Interviewer: What is the starting design, and how does it sit on its target, the bacterial nucleoside diphosphate kinase regulator?

Target: MSVLPPITVSTLDSDRLYALLDKLPADAFPDADALEAELGRATVLEQADMPDDVVSMHSTARFLMTPGDKEFELTLCFPHEIDGAAGKVSVTAPVGSALLGLSVGQSIDWPAPGGKEVKVKILSVSK

Starting design: SPPSEENVEIAALFLAFWASLKPEGATIKSLEKAYERYRDLGEEKFSEEEIKKGLELMKKALAQ

Predicted structure:
Amino acid sequence: MSVLPPITVSTLDSDRLYALLDKLPADAFPDADALEAELGRATVLEQADMPDDVVSMHSTARFLMTPGDKEFELTLCFPHEIDGAAGKVSVTAPVGSALLGLSVGQSIDWPAPGGKEVKVKILSVSK
Amino acid sequence: SPPSEENVEIAALFLAFWASLKPEGATIKSLEKAYERYRDLGEEKFSEEEIKKGLELMKKALAQ
């Protein structure tokens, strides 16, 4: 088990994410404790100091999925902004929580049913 | 082109990942939702037969 570096978040995103966690009922989503822990150890920067290649709230990231080399985009959103449009992911969803604060060139390994894995690498970030 | 076993497996993984974007994670319901939306999710990179077989493969894996 490896120790992951702290994620990087803006002060605005940190404040909004803590407010979200405070407003939601206990056990509102399975990863709430993990998200709160990640926020608690995060590097928090003012918006002006945020790197432009870090996934933040409302950013759109382009990814490469392996196997299959499929490219796609996701826009990271708060749960109330999910409206059925393709490509939006809530920060409260497991993948959304895992993407927050990652940089271009970083990947996540996502377990899939049946003991398989999917690797998703960040190719670019835009707001 | 005809469906391939490799592409069916890749389609299954694609659906599983996309289903995991829902707050409840990958479930039968979220897999079926991802299948309904697959063309919007990945620029239509699979044949309809491949994605349909991928859905059934992943539903079977999830039921274990």

Designer: It is a 64-residue, three-helix minibinder. All structures and outcomes here come from computation, not laboratory measurement.

Helix 1 lays Ile10, Leu13, Phe14, Phe17, Trp18 and Leu21 across a largely hydrophobic target surface, while its Glu9 forms a salt bridge with target Lys116. Helix 2 reaches target Lys70 and Gly84, and helix 3 rests against target Pro113.

Interviewer: Is binding impaired by Phe14Tyr together with Lys22Tyr?

Designer: No, it is predicted to improve, and this becomes the working design. Phe14 touches target Met65. Tyr14 keeps that contact, adds target Pro67, Lys70, Phe72 and Val118, and hydrogen-bonds to the Met65 and Pro67 backbone. Binder loop position 22 only grazes target Ala93 and Pro94 either way. Tyr14 looks the likelier contributor, but this step doesn't separate them.

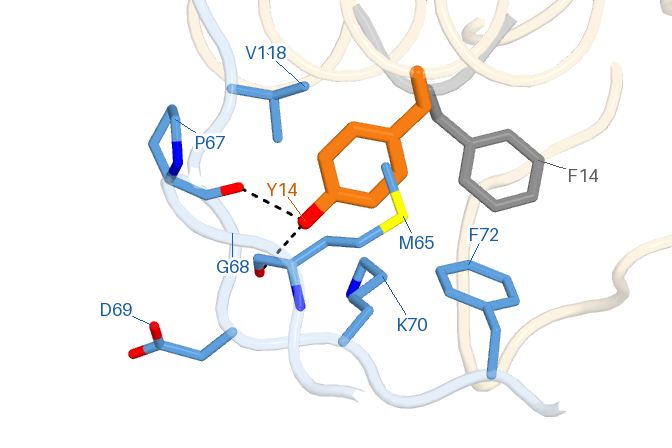
Phe14Tyr, old side chain gray and new orange, with target residues including Met65, Pro67 and Phe72 in blue. Here and below, any dashes link polar atoms that lie close in one sampled model; the discussion ignores those that don't recur across predictions.

Interviewer: Can Leu21Gln be regarded as beneficial?

Designer: No, it is predicted to be very detrimental. Leu21 lies against target Leu74, Val89 and Val95, whereas the variant cannot be placed reliably. A long polar side chain probably suits that greasy patch poorly.

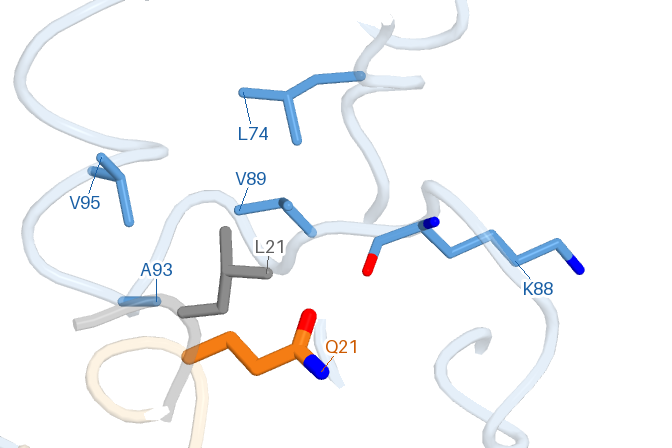
Leu21Gln beside target Leu74, Val89 and Val95.

Interviewer: Is Met58Ser expected to enhance or reduce affinity?

Designer: It is expected to do neither, and methionine stays. Serine gives up most of this helix 3 contact with target Pro113, suggesting that the contact contributes little.

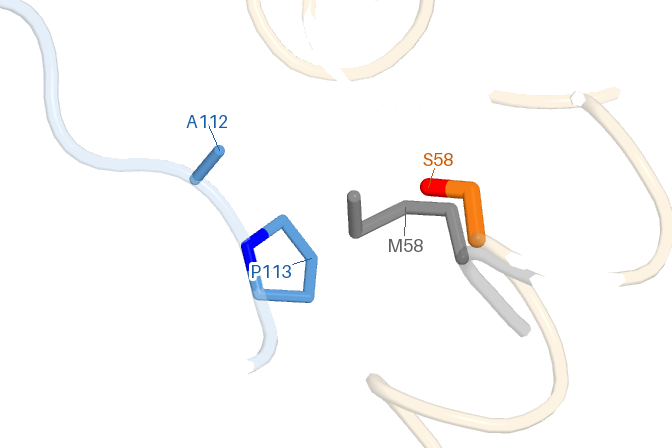
Met58Ser beside target Ala112 and Pro113.

Interviewer: Does a variant with Ile10Asn and Pro23Met bind less or more avidly than the working design?

Designer: Far less avidly, by prediction. Ile10 rests on target Pro67 and Gly68, while the binder's loop residue Pro23 only brushes the surface. The variant has no dependable placement. Lost hydrophobic contact or a loosened loop could be responsible, and neither substitution can be singled out.

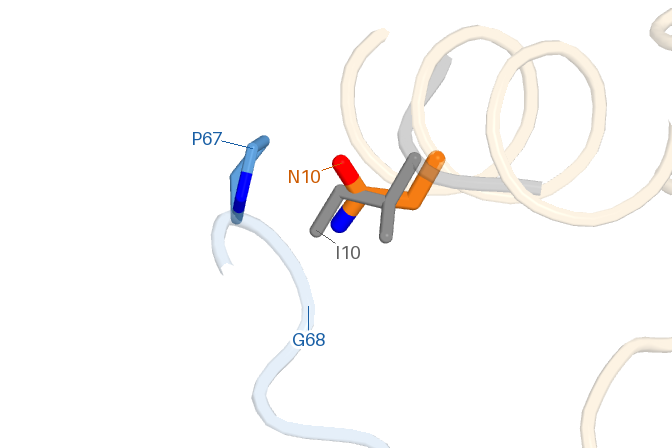
Ile10Asn beside target Pro67 and Gly68.

Interviewer: Is binding impaired by Leu62Pro?

Designer: Yes, predicted binding weakens. Leu62 sits against target Pro113, which the new proline hardly reaches. Proline also lacks a backbone amide hydrogen and may unsettle the end of helix 3.

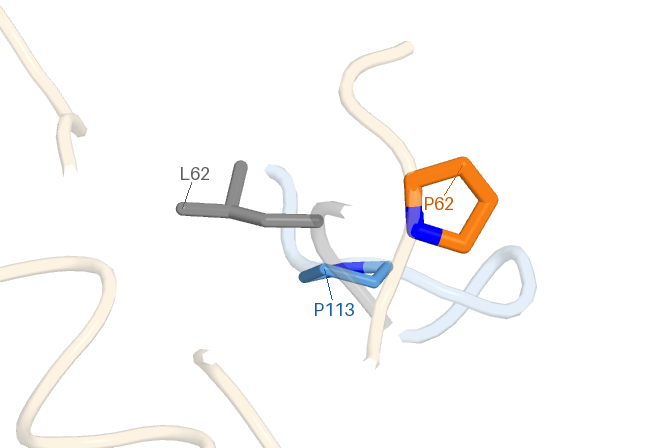
Leu62Pro beside target Pro113.

Interviewer: Can Phe17Tyr be considered helpful for engaging the target?

Designer: No, it is computed to be highly detrimental. Phe17 nestles among target Phe63, Met65, Val95, Trp110 and Val120, and with tyrosine no convincing complex emerges. The pocket probably offers the added hydroxyl neither room nor a hydrogen-bonding partner.

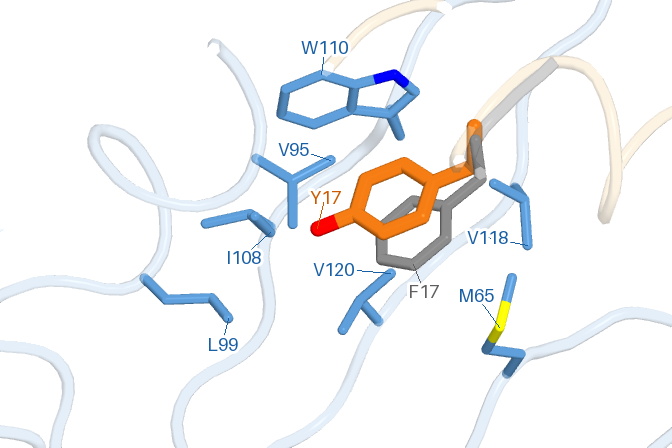
Phe17Tyr, with the variant laid onto the earlier design's pose, among target Met65, Val95, Trp110 and Val120.

Interviewer: Should we expect Leu13Phe to raise or lower affinity?

Designer: It is expected to lower it. Leu13 fits against target Pro67 and Lys116. A rigid ring may fit there less well, though the variant's placement is too uncertain to show how.

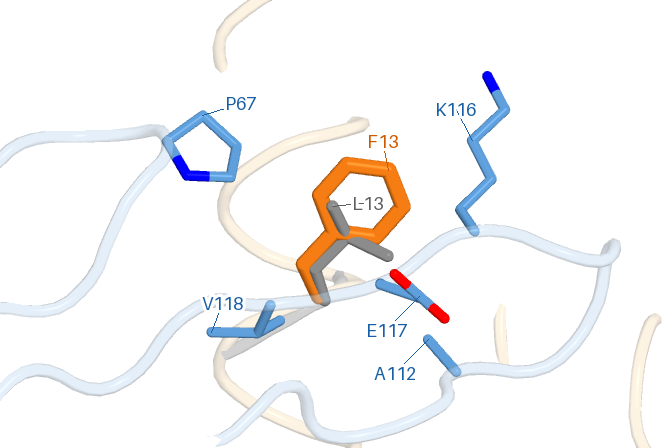
Leu13Phe near target Pro67, Lys116 and Val118.

Interviewer: Does the Leu21Ala variant bind less or more avidly?

Designer: More avidly, as modelled, so Ala21 joins the working design. It gives up target Leu74 but retains Val89 and Val95. Meanwhile, binder Trp18 picks up contact with target Phe63 and Leu74, and binder Tyr14 adds a hydrogen bond to the backbone of target Asp69. A smaller side chain seems to let the neighboring rings settle better.

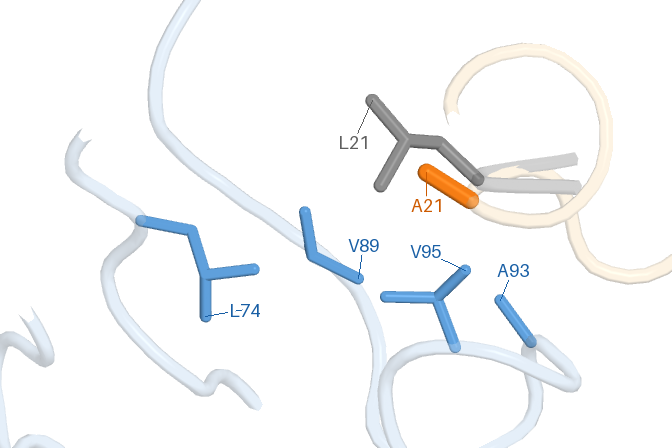
Leu21Ala beside target Leu74, Val89 and Val95.

Interviewer: Does Trp18Leu impair binding?

Designer: Yes, severely, in the prediction. Trp18 spans target Phe63, Phe72 and Leu74, while leucine merely skims Leu74. Binder Tyr14 also loses its hydrogen bonds to target Met65 and Pro67. New contacts elsewhere apparently cannot replace the broad indole ring.

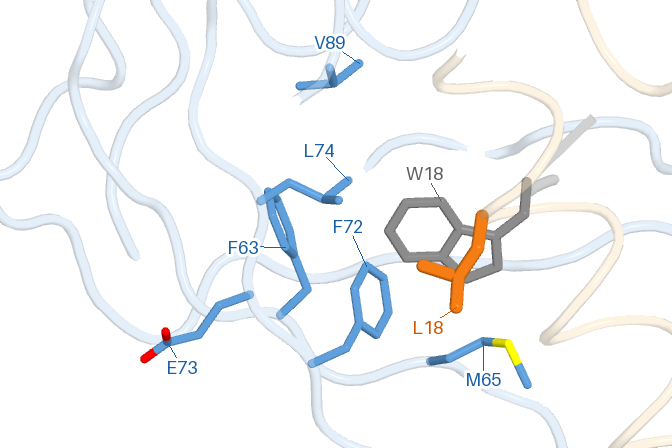
Trp18Leu facing target Phe63, Phe72 and Leu74.

Interviewer: Can Ala21Thr be regarded as beneficial?

Designer: No, it is predicted to be inconsequential, so alanine stays. Both residues touch target Val89 and Val95, suggesting that a compact side chain is tolerated even with a hydroxyl.

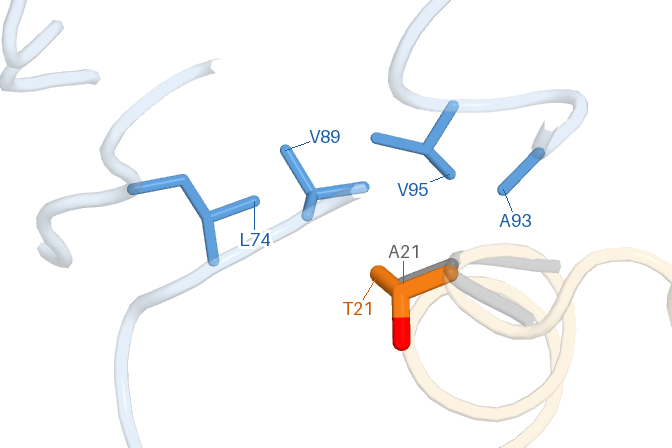
Ala21Thr beside target Val89 and Val95.

Interviewer: Is Ser20Ile expected to be affinity-enhancing or affinity-reducing?

Designer: It is expected to be sharply reducing. Ser20 lies against target Pro94 and Trp110, and its backbone hydrogen-bonds to that of target Val95. Isoleucine yields no trustworthy arrangement, perhaps because its branched bulk prevents so close an approach.

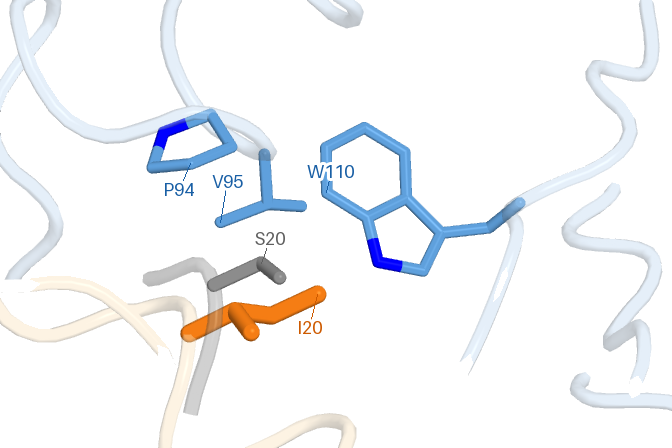
Ser20Ile beside target Pro94, Val95 and Trp110.

Interviewer: Would the Trp18Tyr variant bind less or more avidly than the working design?

Designer: Much less avidly, the prediction says. Tyrosine keeps target Phe72 and Leu74 and hydrogen-bonds to the Glu73 backbone, but loses Phe63. The binder shifts, and its Tyr14 loses the hydrogen bonds to target Met65 and Pro67. Tryptophan's size and shape seem to matter beyond its being aromatic.

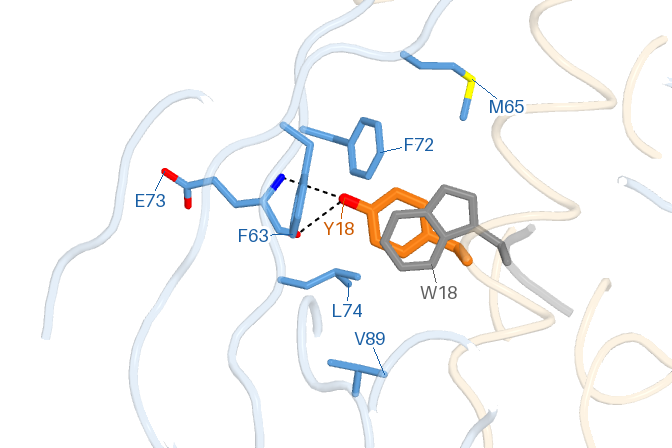
Trp18Tyr facing target Phe63, Phe72, Glu73 and Leu74.

Interviewer: Is binding impaired by Leu13Glu?

Designer: Yes, a large loss is predicted. Glutamate might seem a partner for target Lys116, but the variant finds no reliable seat. Leucine's nonpolar contact with target Pro67 and Lys116 is probably worth more than a charge.

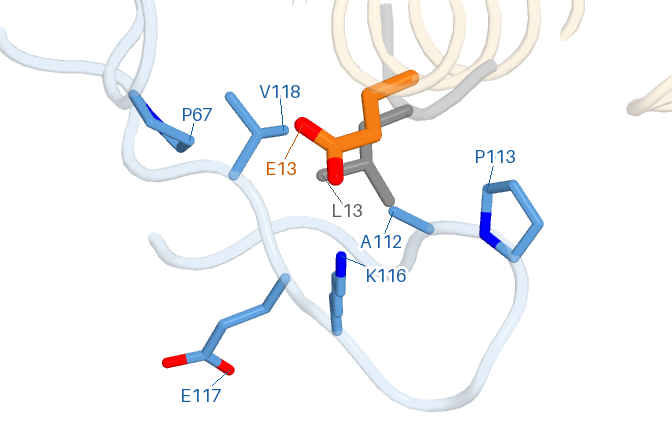
Leu13Glu near target Pro67, Lys116 and Glu117.

Interviewer: Can Tyr14Leu be counted as helpful?

Designer: No, it is modelled as very harmful. Leucine still touches target Met65 and Phe72, but loses Pro67, Lys70, Val118 and all of tyrosine's hydrogen bonds to the target backbone. This loop appears to reward a ring with a polar tip.

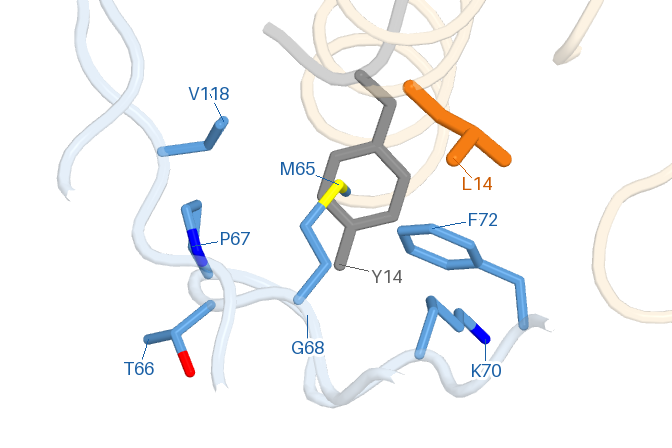
Tyr14Leu among target Met65, Pro67, Lys70 and Phe72.

Interviewer: Is Leu13Trp expected to enhance or reduce affinity?

Designer: A steep reduction is expected. No clear binding arrangement emerges, so the reason is uncertain, but tryptophan is plausibly too large for leucine's place by target Pro67 and Lys116.

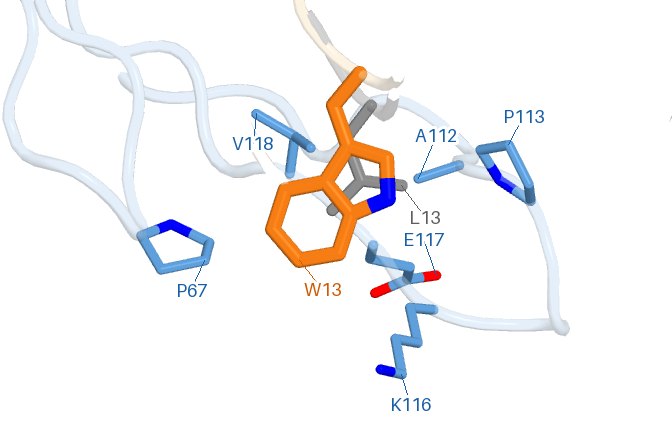
Leu13Trp near target Pro67, Pro113 and Lys116.

Interviewer: Does the Gly42Leu variant bind less or more avidly?

Designer: Far more avidly, by prediction, and Leu42 enters the working design. Gly42, in helix 2, has no consistent target contact, while leucine reaches target Phe72. Binder Leu13 loses touch with target Pro67. The gain may come from covering more of the Phe72 ring, and leucine also favors a helix more than glycine does.

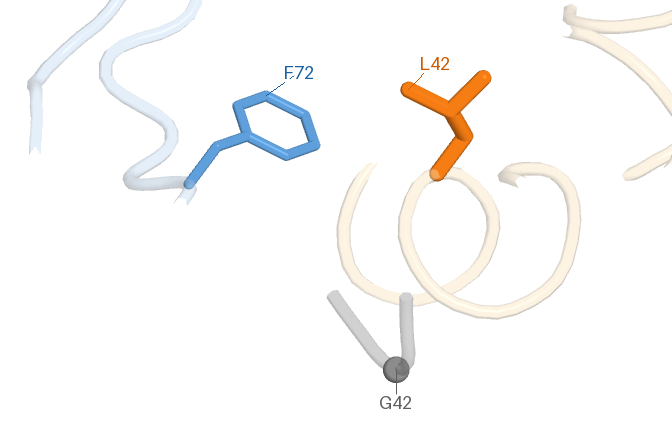
Gly42Leu, with the old binder laid onto the new pose, beside target Phe72.

Interviewer: Is binding impaired by Ala21Phe?

Designer: Yes, predicted binding falls greatly. Phenylalanine adds target Leu74 to alanine's contacts with Val89 and Val95, but binder Tyr14 loses target Pro67, Val118 and the hydrogen bond to Asp69. Bulk here probably disturbs the seating farther along the helix.

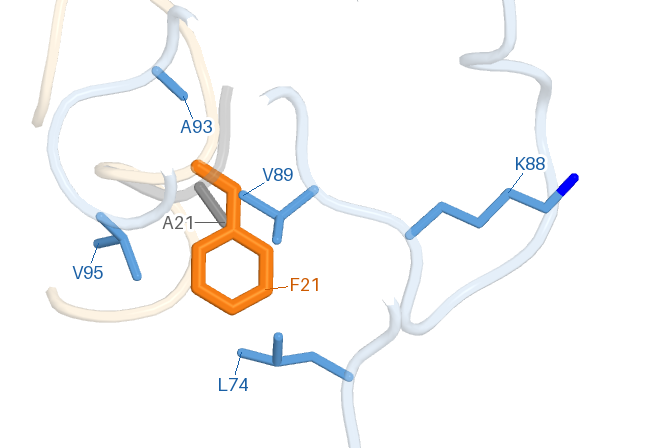
Ala21Phe beside target Leu74, Val89 and Val95.

Interviewer: Which design comes out best overall?

Designer: The one carrying Phe14Tyr, Leu21Ala, Lys22Tyr and Gly42Leu. It ranks far above the start in predicted binding, and its interface is modelled with confidence.

Final design: SPPSEENVEIAALYLAFWASAYPEGATIKSLEKAYERYRDLLEEKFSEEEIKKGLELMKKALAQ

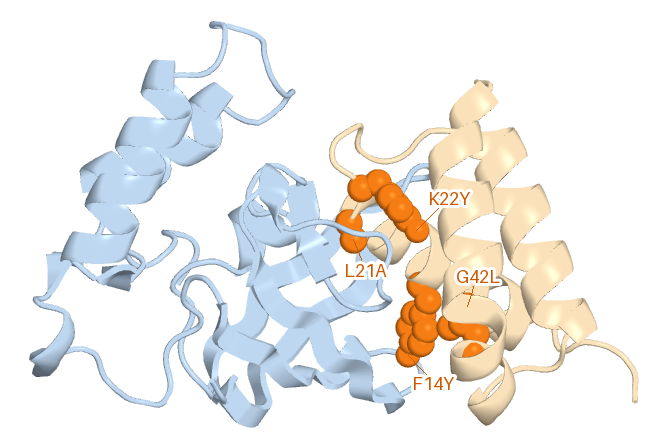
The whole final complex, target pale blue and binder pale orange, with side chains that differ from the start as orange spheres.

Interviewer: What does this target want from a binder?

Designer: The predictions favor a helix presenting three distinct aromatics: tyrosine at 14 to hydrogen-bond with the target backbone around Pro67, phenylalanine at 17 for the hydrophobic pocket by target Val95 and Trp110, and tryptophan at 18 to span target Phe63, Phe72 and Leu74. Beside these they favor small residues, serine at 20 and alanine or threonine at 21. Leucine suits binder position 13, by target Lys116, and position 42, against target Phe72. Binder position 58 tolerates serine.

They disfavor large rings or glutamate at 13, leucine at 14 or 18, tyrosine at 17 or 18, isoleucine at 20, long or bulky side chains at 21, and proline at 62.